Target, the ATPase component of an ABC-type multidrug transport system from Actinomycetota: MLPDGVHLFDRLTGEQLITYSGYLHGLDKATVAERTADLLRAMDLTEAAGRTVADYSAGMTKKIALAAALIHAPSVLILDEPFEAVDPVSAANIQDILKGFVGSGGTVVLSSHVMDLVQRLCDHVAIMNEGHILAAGTVSEVRGNTSLEERFVQLVGGRTSSEGLSWLGTSSH

Starting minibinder: QPPPRFVAQLGPFSDSDEPMVIVFPAINEKIAEKIVEAIKGKDLTASEVVEIALRIIEEEERQ

The two are predicted to dock like this:
């Protein structure tokens, strides 16, 4: 088992990474070839397939890693910050893939700081900080009468940080 | 030998002090409610939350 998920081997092409992940899971050549092509197409990475992953953008890197994780058709995905530093087009692409995966009966657990996406993708959330679960429940239960982003800020530290900085902008008060 | 259903994980789920949200998108509502009940109000790292979630998912899938 590869440690800490599939760390991208920087010297591999995107196609090689997906292909080798398939072989590692014991898939035959015909299945690997077919699924690799399908995954590259779904991730909009067919044209970049022959390029080394070291040269990928953050969004492309997230997508190729997800493709490599999907080739063996898992039933559960565990994703750490899948949208971090990802361009909006790639993020939308990843969202569509995850919706399809869940729609086919797959289960996803993910971490995120992108509250707008959390509200659109998810029914249940847990907010945590420093090893403490600060709130957990449905999105509706956790956010109450605020946005999820406002709730997150309230639970973690609130808006008190600027009160100690009232001197900012004091050229004329 | 791996089980008939596979788990795939991307990233280590940082145990950093930084605040984060762990989300349970559109899975079986019974499973999501069990995960929430198991973790709510507890002192748990992100890795521990994921481990609890996986156990509950696996238990429900056996039924």
């Amino acid at each position: 088992m590869l440690p800490d998920g599939v760390h991208l081997f920087d010297r591999l092409t995107g196609e090689q990474l997906i292909t080798y992940s398939g072989y590692l899971h014991g898939l035959d050549k015909a299945t690997v070839a077919e699924r690799t092509a399908d995954l590259l197409r779904a991730m909009d990475l067919t044209e970049a397939a022959g390029r080394t992953v070291a040269d990928y953008s953050a969004g492309m890197t997230k997508k190729i890693a997800l493709a490599a994780a999907l080739i063996h058709a898992p039933s559960v995905l565990i994703l750490d910050e899948p949208f971090e530093a990802v361009d909006p087009v790639s993020a939308a692409n990843i969202q569509d893939i995850l919706k399809g995966f869940v729609g086919s009966g797959g289960t996803v657990v993910l971490s995120s700081h992108v509250m707008d996406l959390v509200q659109r993708l998810c029914d249940h959330v847990a907010i945590m900080n420093e090893g403490h679960i600060l709130a957990a429940g449905t999105v509706s239960e956790v956010r109450g009468n605020t946005s999820l982003e406002e709730r997150f800020v309230q639970l973690v530290g609130g808006r008190t940080s600027s009160e100690g900085l009232s001197w900012l902008g004091t050229s004329s008060h | 030998q791996p089980p008939p259903r596979f788990v795939a994980q991307l990233g280590p789920f940082s145990d950093s002090d930084e605040p984060m949200v762990i989300v349970f998108p559109a899975i079986n509502e019974k499973i999501a409610e069990k995960i929430v009940e198991a973790i709510k109000g507890k002192d748990l790292t992100a890795s521990e939350v994921v481990e609890i979630a996986l156990r509950i998912i696996e238990e429900e899938e056996r039924q």

Every structure, gain, loss and tie described here is a computational estimate rather than a measurement.

## Design 1: P12 and F13

In a binder loop, P12 rests on target D4, while F13 packs against target I78, L79, D80, L110 and S111 and makes a backbone hydrogen bond to D80. Which binds more strongly, the P12->S, F13->T variant or the baseline, here the starting design?

Prediction: The baseline, by far. The variant has no reliable docked position. Threonine probably cannot fill the ring's largely nonpolar site, and losing proline may loosen the loop.

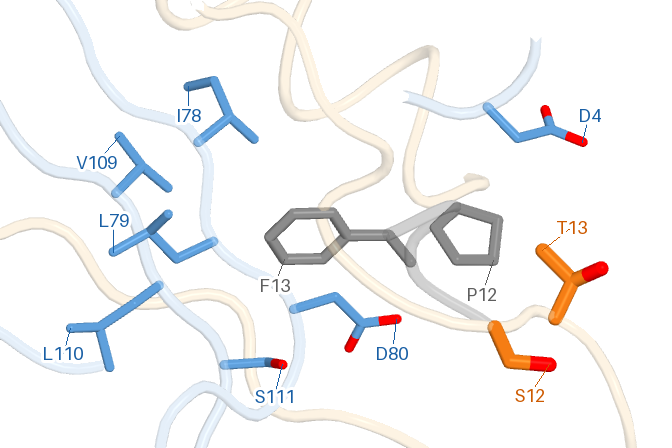
F13->T and P12->S laid onto the earlier pose near target D4, I78, D80 and L110, with old side chains gray, new ones orange and target residues blue. Each close-up shows one of several predicted models, with close polar atoms joined by dashes; the description keeps to bonds found in a majority of the models.

## Design 2: V36 and G41

V36, in the binder's first helix, packs against target H124, A136 and G137; loop residue G41 grazes target I133. Do V36->A and G41->A enhance affinity over the baseline?

Prediction: No, affinity is diminished. The binder's placement becomes uncertain. Alanine may cover less surface than valine, or position 41 may need glycine's backbone freedom.

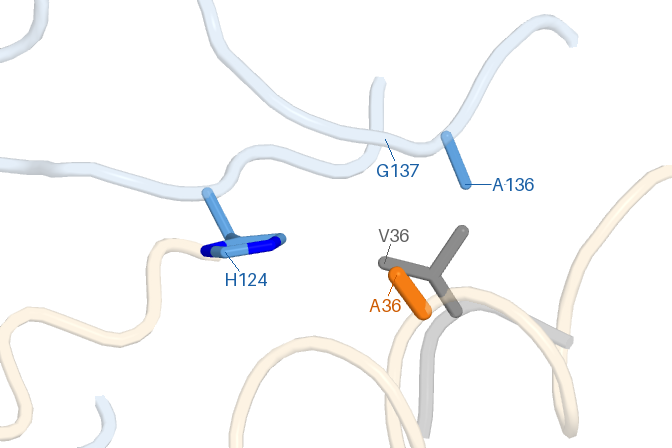
V36->A beside target H124, A136 and G137.

## Design 3: F13 and I39

Binder F13 lies against target I78 and L110, and first-helix I39 brushes target A126, I133 and A136. Can F13->E with I39->L be regarded as beneficial for engaging the target?

Prediction: No, the pair is detrimental. No dependable pose emerges. A carboxylate among nonpolar residues and near target D80 is the likelier problem, although the milder leucine swap could contribute.

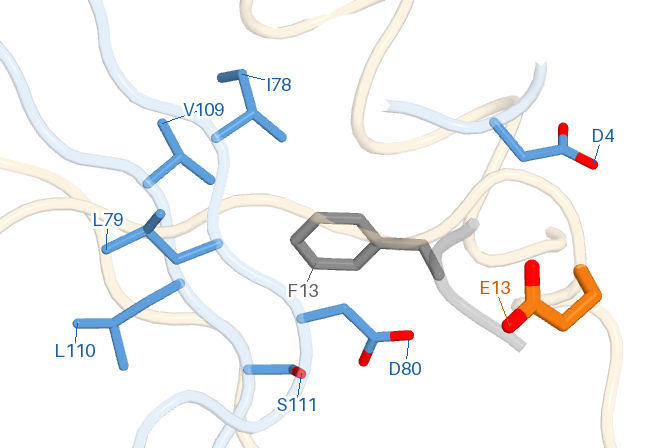
F13->E laid onto the earlier pose among target I78, D80 and L110.

## Design 4: A26 and I39

Binder loop residue A26 just reaches target V102, L121 and D123, and binder I39 sits lightly against target I133 and A136. How does A26->Y with I39->E rank against the baseline?

Prediction: The baseline binds far more strongly. The variant cannot be placed with confidence. Tyrosine may be too bulky here, and glutamate puts charge beside a nonpolar patch.

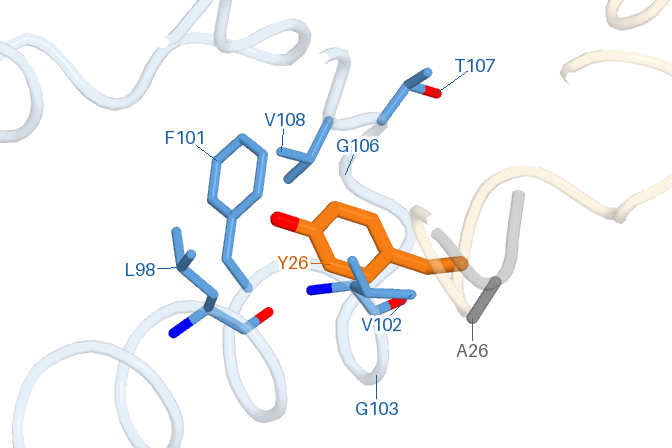
A26->Y laid onto the earlier pose near target F101, V102 and T107.

## Design 5: A46 and V50

In the binder's second helix, A46 contacts target M128 and V50 contacts target I78. Does the A46->S, V50->D variant show enhanced affinity?

Prediction: No, it is greatly diminished. The model settles on no clear arrangement. Both swaps bring polar groups against hydrophobic partners, and shielding aspartate from water would be especially costly.

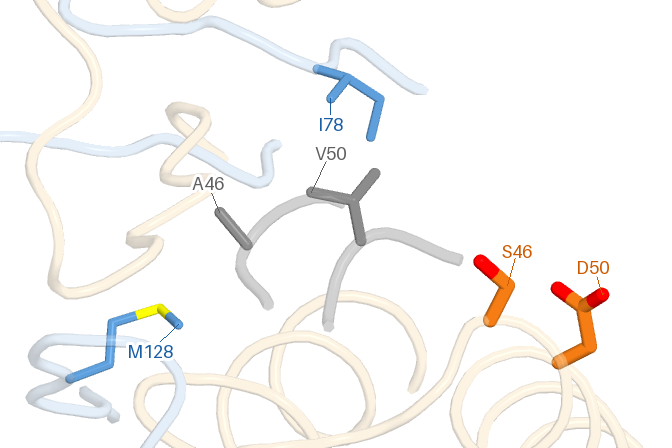
A46->S and V50->D laid onto the earlier pose by target I78 and M128.

## Design 6: I22 and I57

I22, in the binder's second strand, pairs its backbone with target A126 and packs on target M128. Second-helix I57 leans on target V76 and T107. Are I22->R and I57->S beneficial?

Prediction: No, they are highly detrimental. No trustworthy complex results. Arginine probably crowds a nonpolar site with a long, charged chain, while serine would leave target V76 poorly covered.

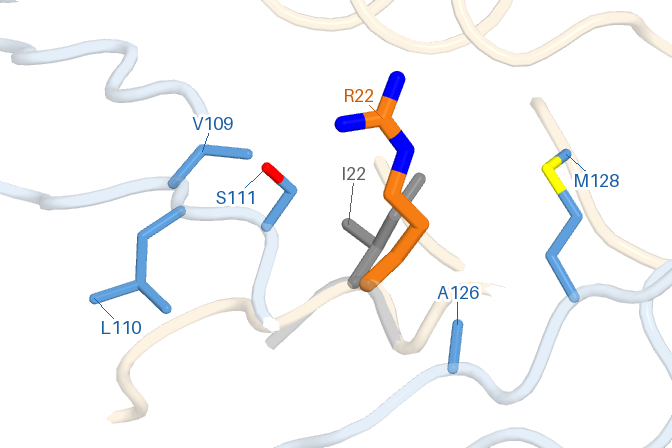
I22->R near target V109, A126 and M128.

## Design 7: L10 and F24

L10, in the binder's first strand, packs against target A65, L66, A69 and L79, with backbone hydrogen bonds to I78 and D80. Binder F24 contacts target V109, H124 and V125 and pairs its backbone with H124. Which is stronger, the L10->Y, F24->Y variant or the baseline?

Prediction: The baseline. The variant's binding mode is unresolved. Tyrosine may overfill the leucine site, and either new hydroxyl could be buried without a partner.

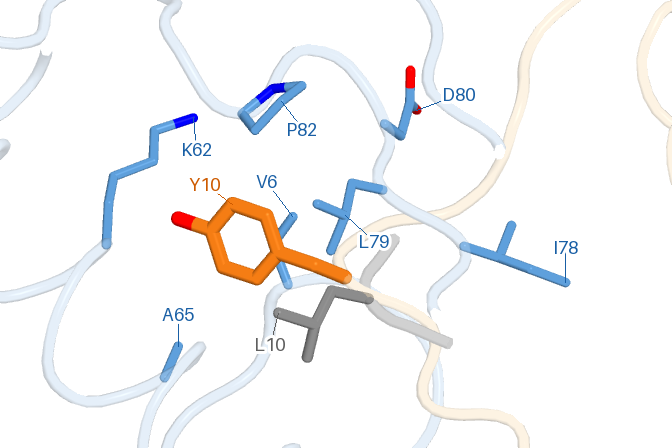
L10->Y near target K62, A65, L79 and D80.

## Design 8: G11 and A53

Binder loop residue G11 skims target D4 and D80, and second-helix A53 skims target V109. Do G11->H and A53->T raise affinity?

Prediction: No, they lower it. The docking is too uncertain to show new contacts. Both side chains grow, so these lightly contacting positions may have little spare room, or the loop may depend on glycine.

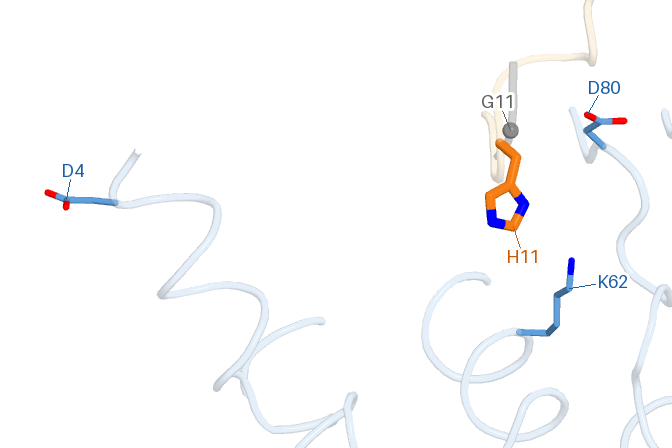
G11->H beside target D4, K62 and D80.

## Design 9: E18 and T45

In the binder's loops, E18 has only a glancing contact with target N129, and T45 with target M128. Can E18->D with T45->V be considered beneficial?

Prediction: No, the pair is inconsequential. D18 still grazes target N129, and V45 grazes target M128 and G131. One swap keeps the charge and the other the shape, probably changing little at these peripheral sites.

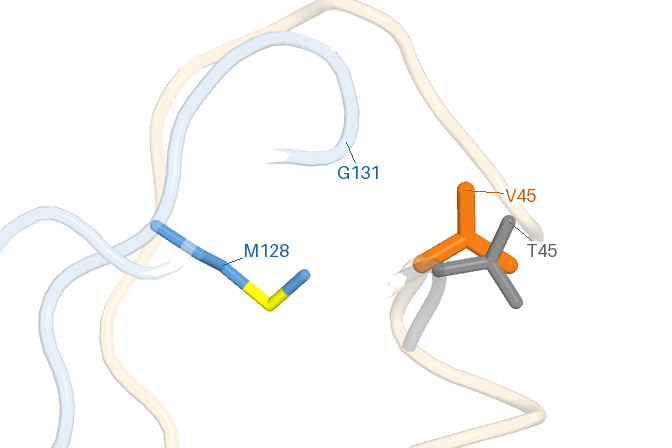
T45->V beside target M128 and G131.

## Design 10: F6 and V21

Binder F6 forms backbone hydrogen bonds with target S75 and V76. Second-strand V21 pairs with target S112 and packs against target M115, V125 and F152. Rank F6->L with V21->Q against the baseline: which binds more strongly?

Prediction: The baseline, by a wide margin. The variant finds no convincing pose. Leucine can make the same backbone bonds, so suspicion falls mainly on glutamine's polar amide entering a hydrophobic pocket.

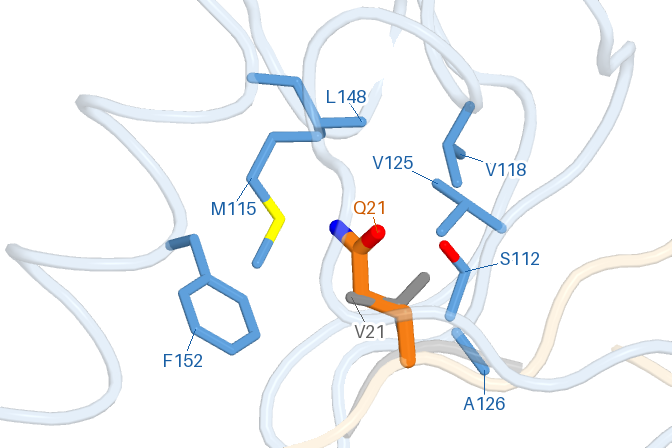
V21->Q among target M115, V118, V125 and F152.

## Design 11: V7 and P19

First-strand binder V7 packs on target V76 and I78. Binder loop residue P19 contacts target N129, F152 and V156 and makes a backbone hydrogen bond to H113. Do V7->D and P19->V enhance affinity?

Prediction: No, affinity is comparable. D7 only brushes target M1, H72 and V76, and V19 only target S111, H113 and M128. Binder I27 shifts from target T107 to G105, binder F24 loses target V125, and binder E61 gains a hydrogen bond to target S75. This rearrangement may compensate, but the contacts do not clearly explain the tie.

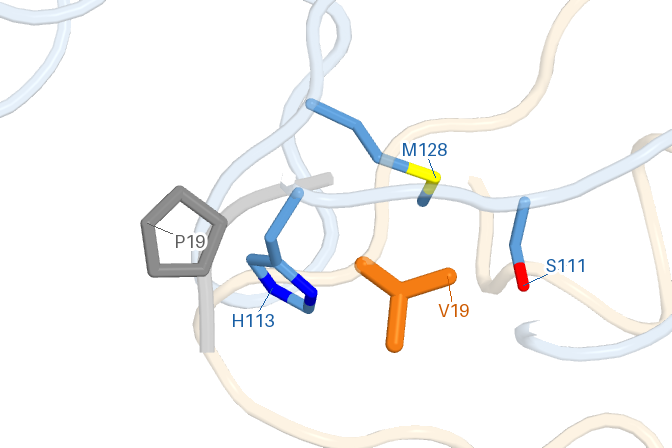
P19->V near target S111, H113 and M128, with the old binder laid onto the new pose.

## Design 12: Q9 and V21

First-strand binder Q9 rests on target I78, and binder V21 occupies the pocket of target M115, V125 and F152. Is Q9->E with V21->A beneficial?

Prediction: No, it makes little difference. E9 still packs on target I78, and A21 keeps target M115 and the backbone bond to S112 while losing V125 and F152. Binder F13 loses its bond to target D80, and binder F24 its contact with target V125. Alongside design 10, this suggests the pocket accepts a smaller nonpolar group more readily than a longer polar one.

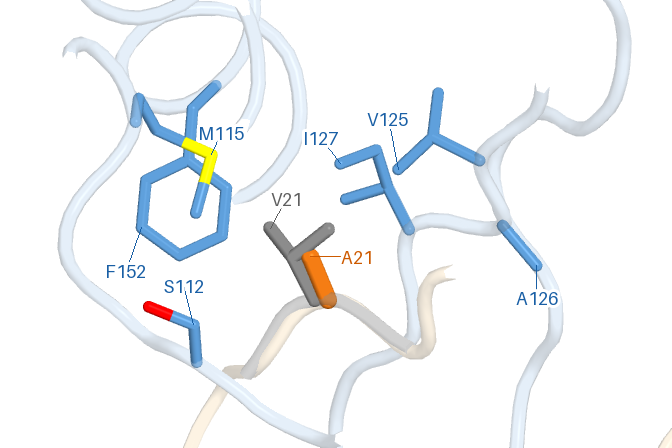
V21->A near target S112, M115, V125 and F152.

## Design 13: P12 and A32

Binder P12 touches target D4, and first-helix A32 packs against target H124. Which binds more tightly, the P12->Q, A32->H variant or the baseline?

Prediction: The baseline, by a long way. No well-defined complex is found. Histidine may be too large to sit against target H124, and removing proline may again unsettle the loop.

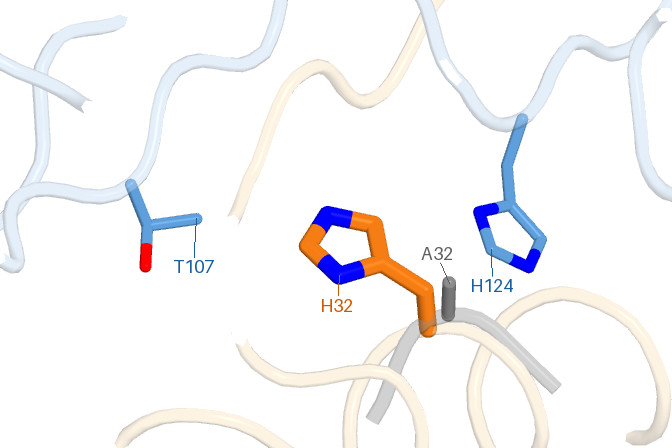
A32->H beside target T107 and H124.

## Design 14: Q9 and F24

Binder Q9 contacts target I78, while binder F24 lies against target V109, H124 and V125. Does Q9->M with F24->E improve affinity?

Prediction: No, affinity drops sharply. The binder's position is left in doubt. Methionine should be compatible with isoleucine, so replacing a packed aromatic ring with a charge seems the likelier cause.

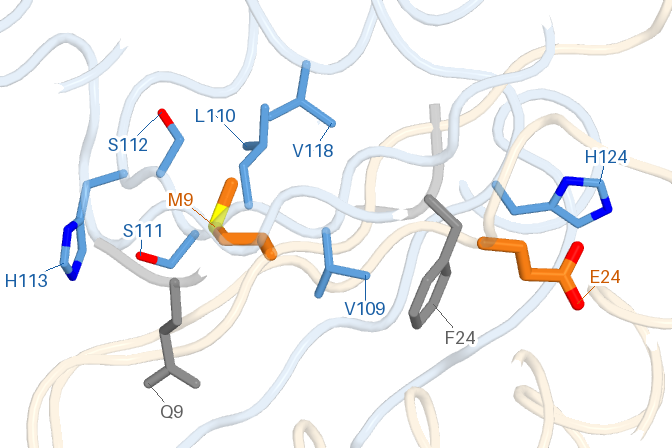
F24->E and Q9->M, with target V109, L110, S111 and H124.

## Design 15: F13 and A32

Binder F13 spans target I78 to D80 as well as L110 and S111, and binder A32 meets target H124. Do F13->L and A32->L help engage the target?

Prediction: No, they are very detrimental. Again there is no reliable pose. Both swaps stay nonpolar, which points to shape: leucine may underfill the ring's site, crowd position 32, or both.

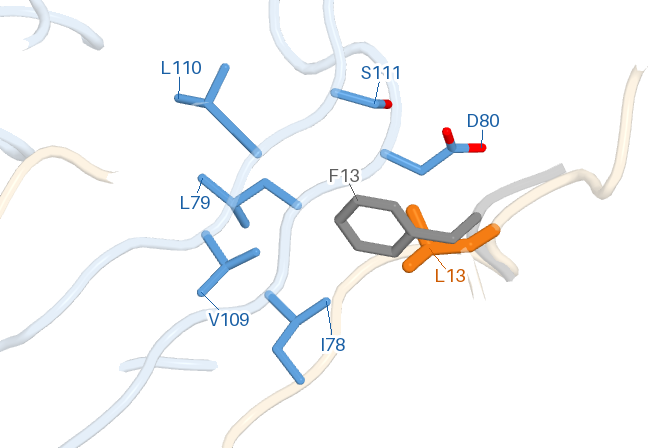
F13->L among target I78, L79, D80 and L110.

## Design 16: R5 and Q9

Binder loop residue R5 makes no lasting target contact, and binder Q9 packs on target I78. How does R5->N with Q9->I rank against the baseline?

Prediction: The baseline binds more strongly. N5 gains a backbone hydrogen bond to target H72, and I9 keeps target I78. However, binder F13 loses its bond to target D80, and binder F24 and A46 lose target V125 and M128, respectively. A small shift may be responsible, though the first two losses also occur in design 12 without a penalty.

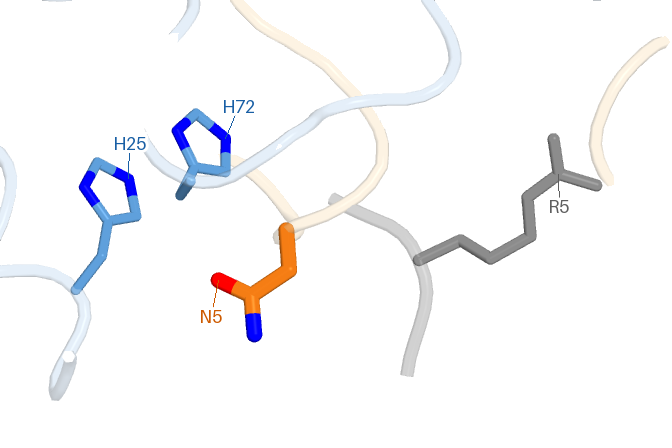
R5->N near target H25 and H72, with the old binder laid onto the new pose.

## Design 17: V23 and A32

Second-strand binder V23 pairs its backbone with target L110 and packs against target L110, V118, C122 and V125. Binder A32 rests on target H124. Does the V23->G, A32->G variant show enhanced affinity?

Prediction: Yes, greatly enhanced, and it becomes the baseline with both swaps. G23 keeps only the backbone bond to target L110, and G32 just brushes target H124. Lost packing does not explain a gain, but removing bulk may let the binder seat more comfortably. That fits the losses with histidine and leucine at 32, although neither glycine is tested alone.

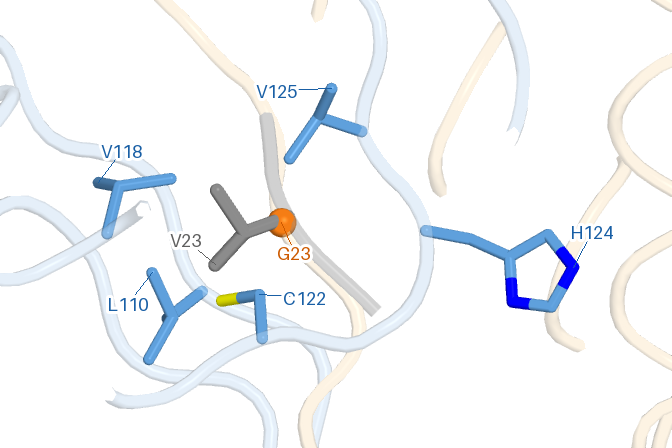
V23->G beside target L110, V118, C122 and V125.

## Design 18: A26 and I39

In the new baseline, binder A26 grazes target V102 and D123, and binder I39 packs on target A136. Can A26->D with I39->K be regarded as beneficial?

Prediction: No, it is strongly detrimental. The variant cannot be docked with any certainty. Aspartate may be repelled by target D123, and lysine brings charge to a nonpolar contact.

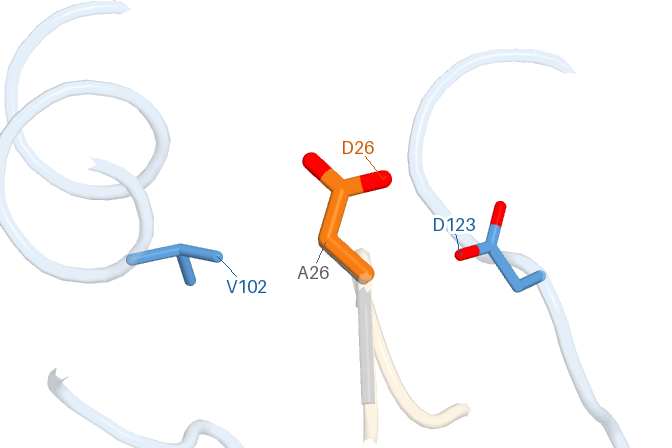
A26->D near target V102 and D123.

## Design 19: A26 and E61

Binder A26 lies loosely by target V102 and D123, and second-helix E61 barely reaches target T107. Which binds more strongly, the A26->T, E61->M variant or the baseline?

Prediction: The variant appears stronger, and both swaps are kept. T26 packs against and hydrogen-bonds to target T107, M61 packs on target S75, and binder I27 gains target V102 and G105. Small, neutral threonine may fit where tyrosine and aspartate do not, but methionine could share the credit.

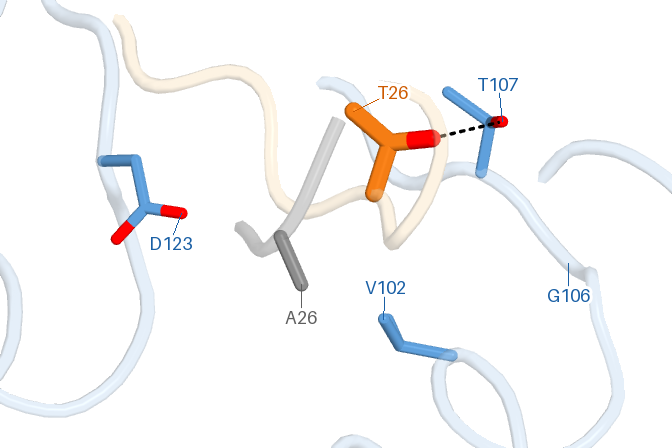
A26->T with target V102, G106, T107 and D123.

## What the predictions favor

Design 19 is the best overall. It carries V23->G, A26->T, A32->G and E61->M, and is predicted to bind far better than the start, with a confidently modelled interface.

Final sequence: QPPPRFVAQLGPFSDSDEPMVIGFPTINEKIGEKIVEAIKGKDLTASEVVEIALRIIEEEMRQ

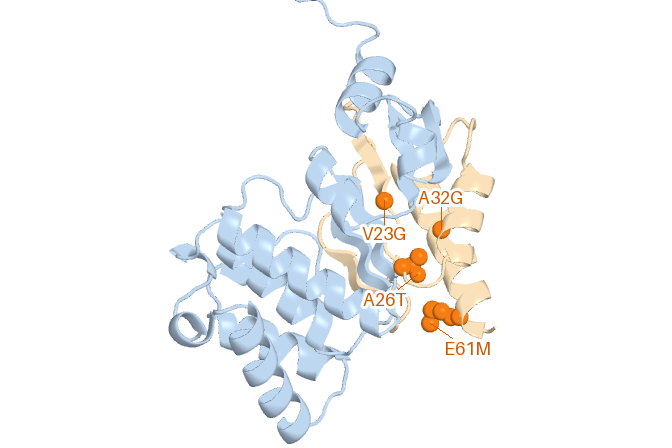
The whole final complex, with the target pale blue, the binder pale orange and side chains that differ from the start as orange spheres.

The predictions favor a binder that pairs its backbone with the target's strands: binder 6, 8 and 10 with target S75 to D80, binder 20 to 25 with target V108 to S112 and H124 to M128, and binder 42 and 44 with target I133 and G131.

Around this framework they favor retaining nonpolar side chains: leucine at binder 10, phenylalanine at 13 and 24, a small hydrophobic residue at 21, and the packing of I22, V36, I39, A46, V50 and I57. Keeping G11, P12 and G41 also looks prudent. The gains come with glycine at 23 and 32, then threonine at 26 and methionine at 61, while binder 7, 18, 19 and 45 tolerate the swaps tried.

Because every swap comes in a pair, these single-position preferences are inferences. The changes to avoid appear to be charged or polar groups at buried nonpolar sites, loss of the ring at 13, added bulk at 32, and a large or acidic side chain at 26.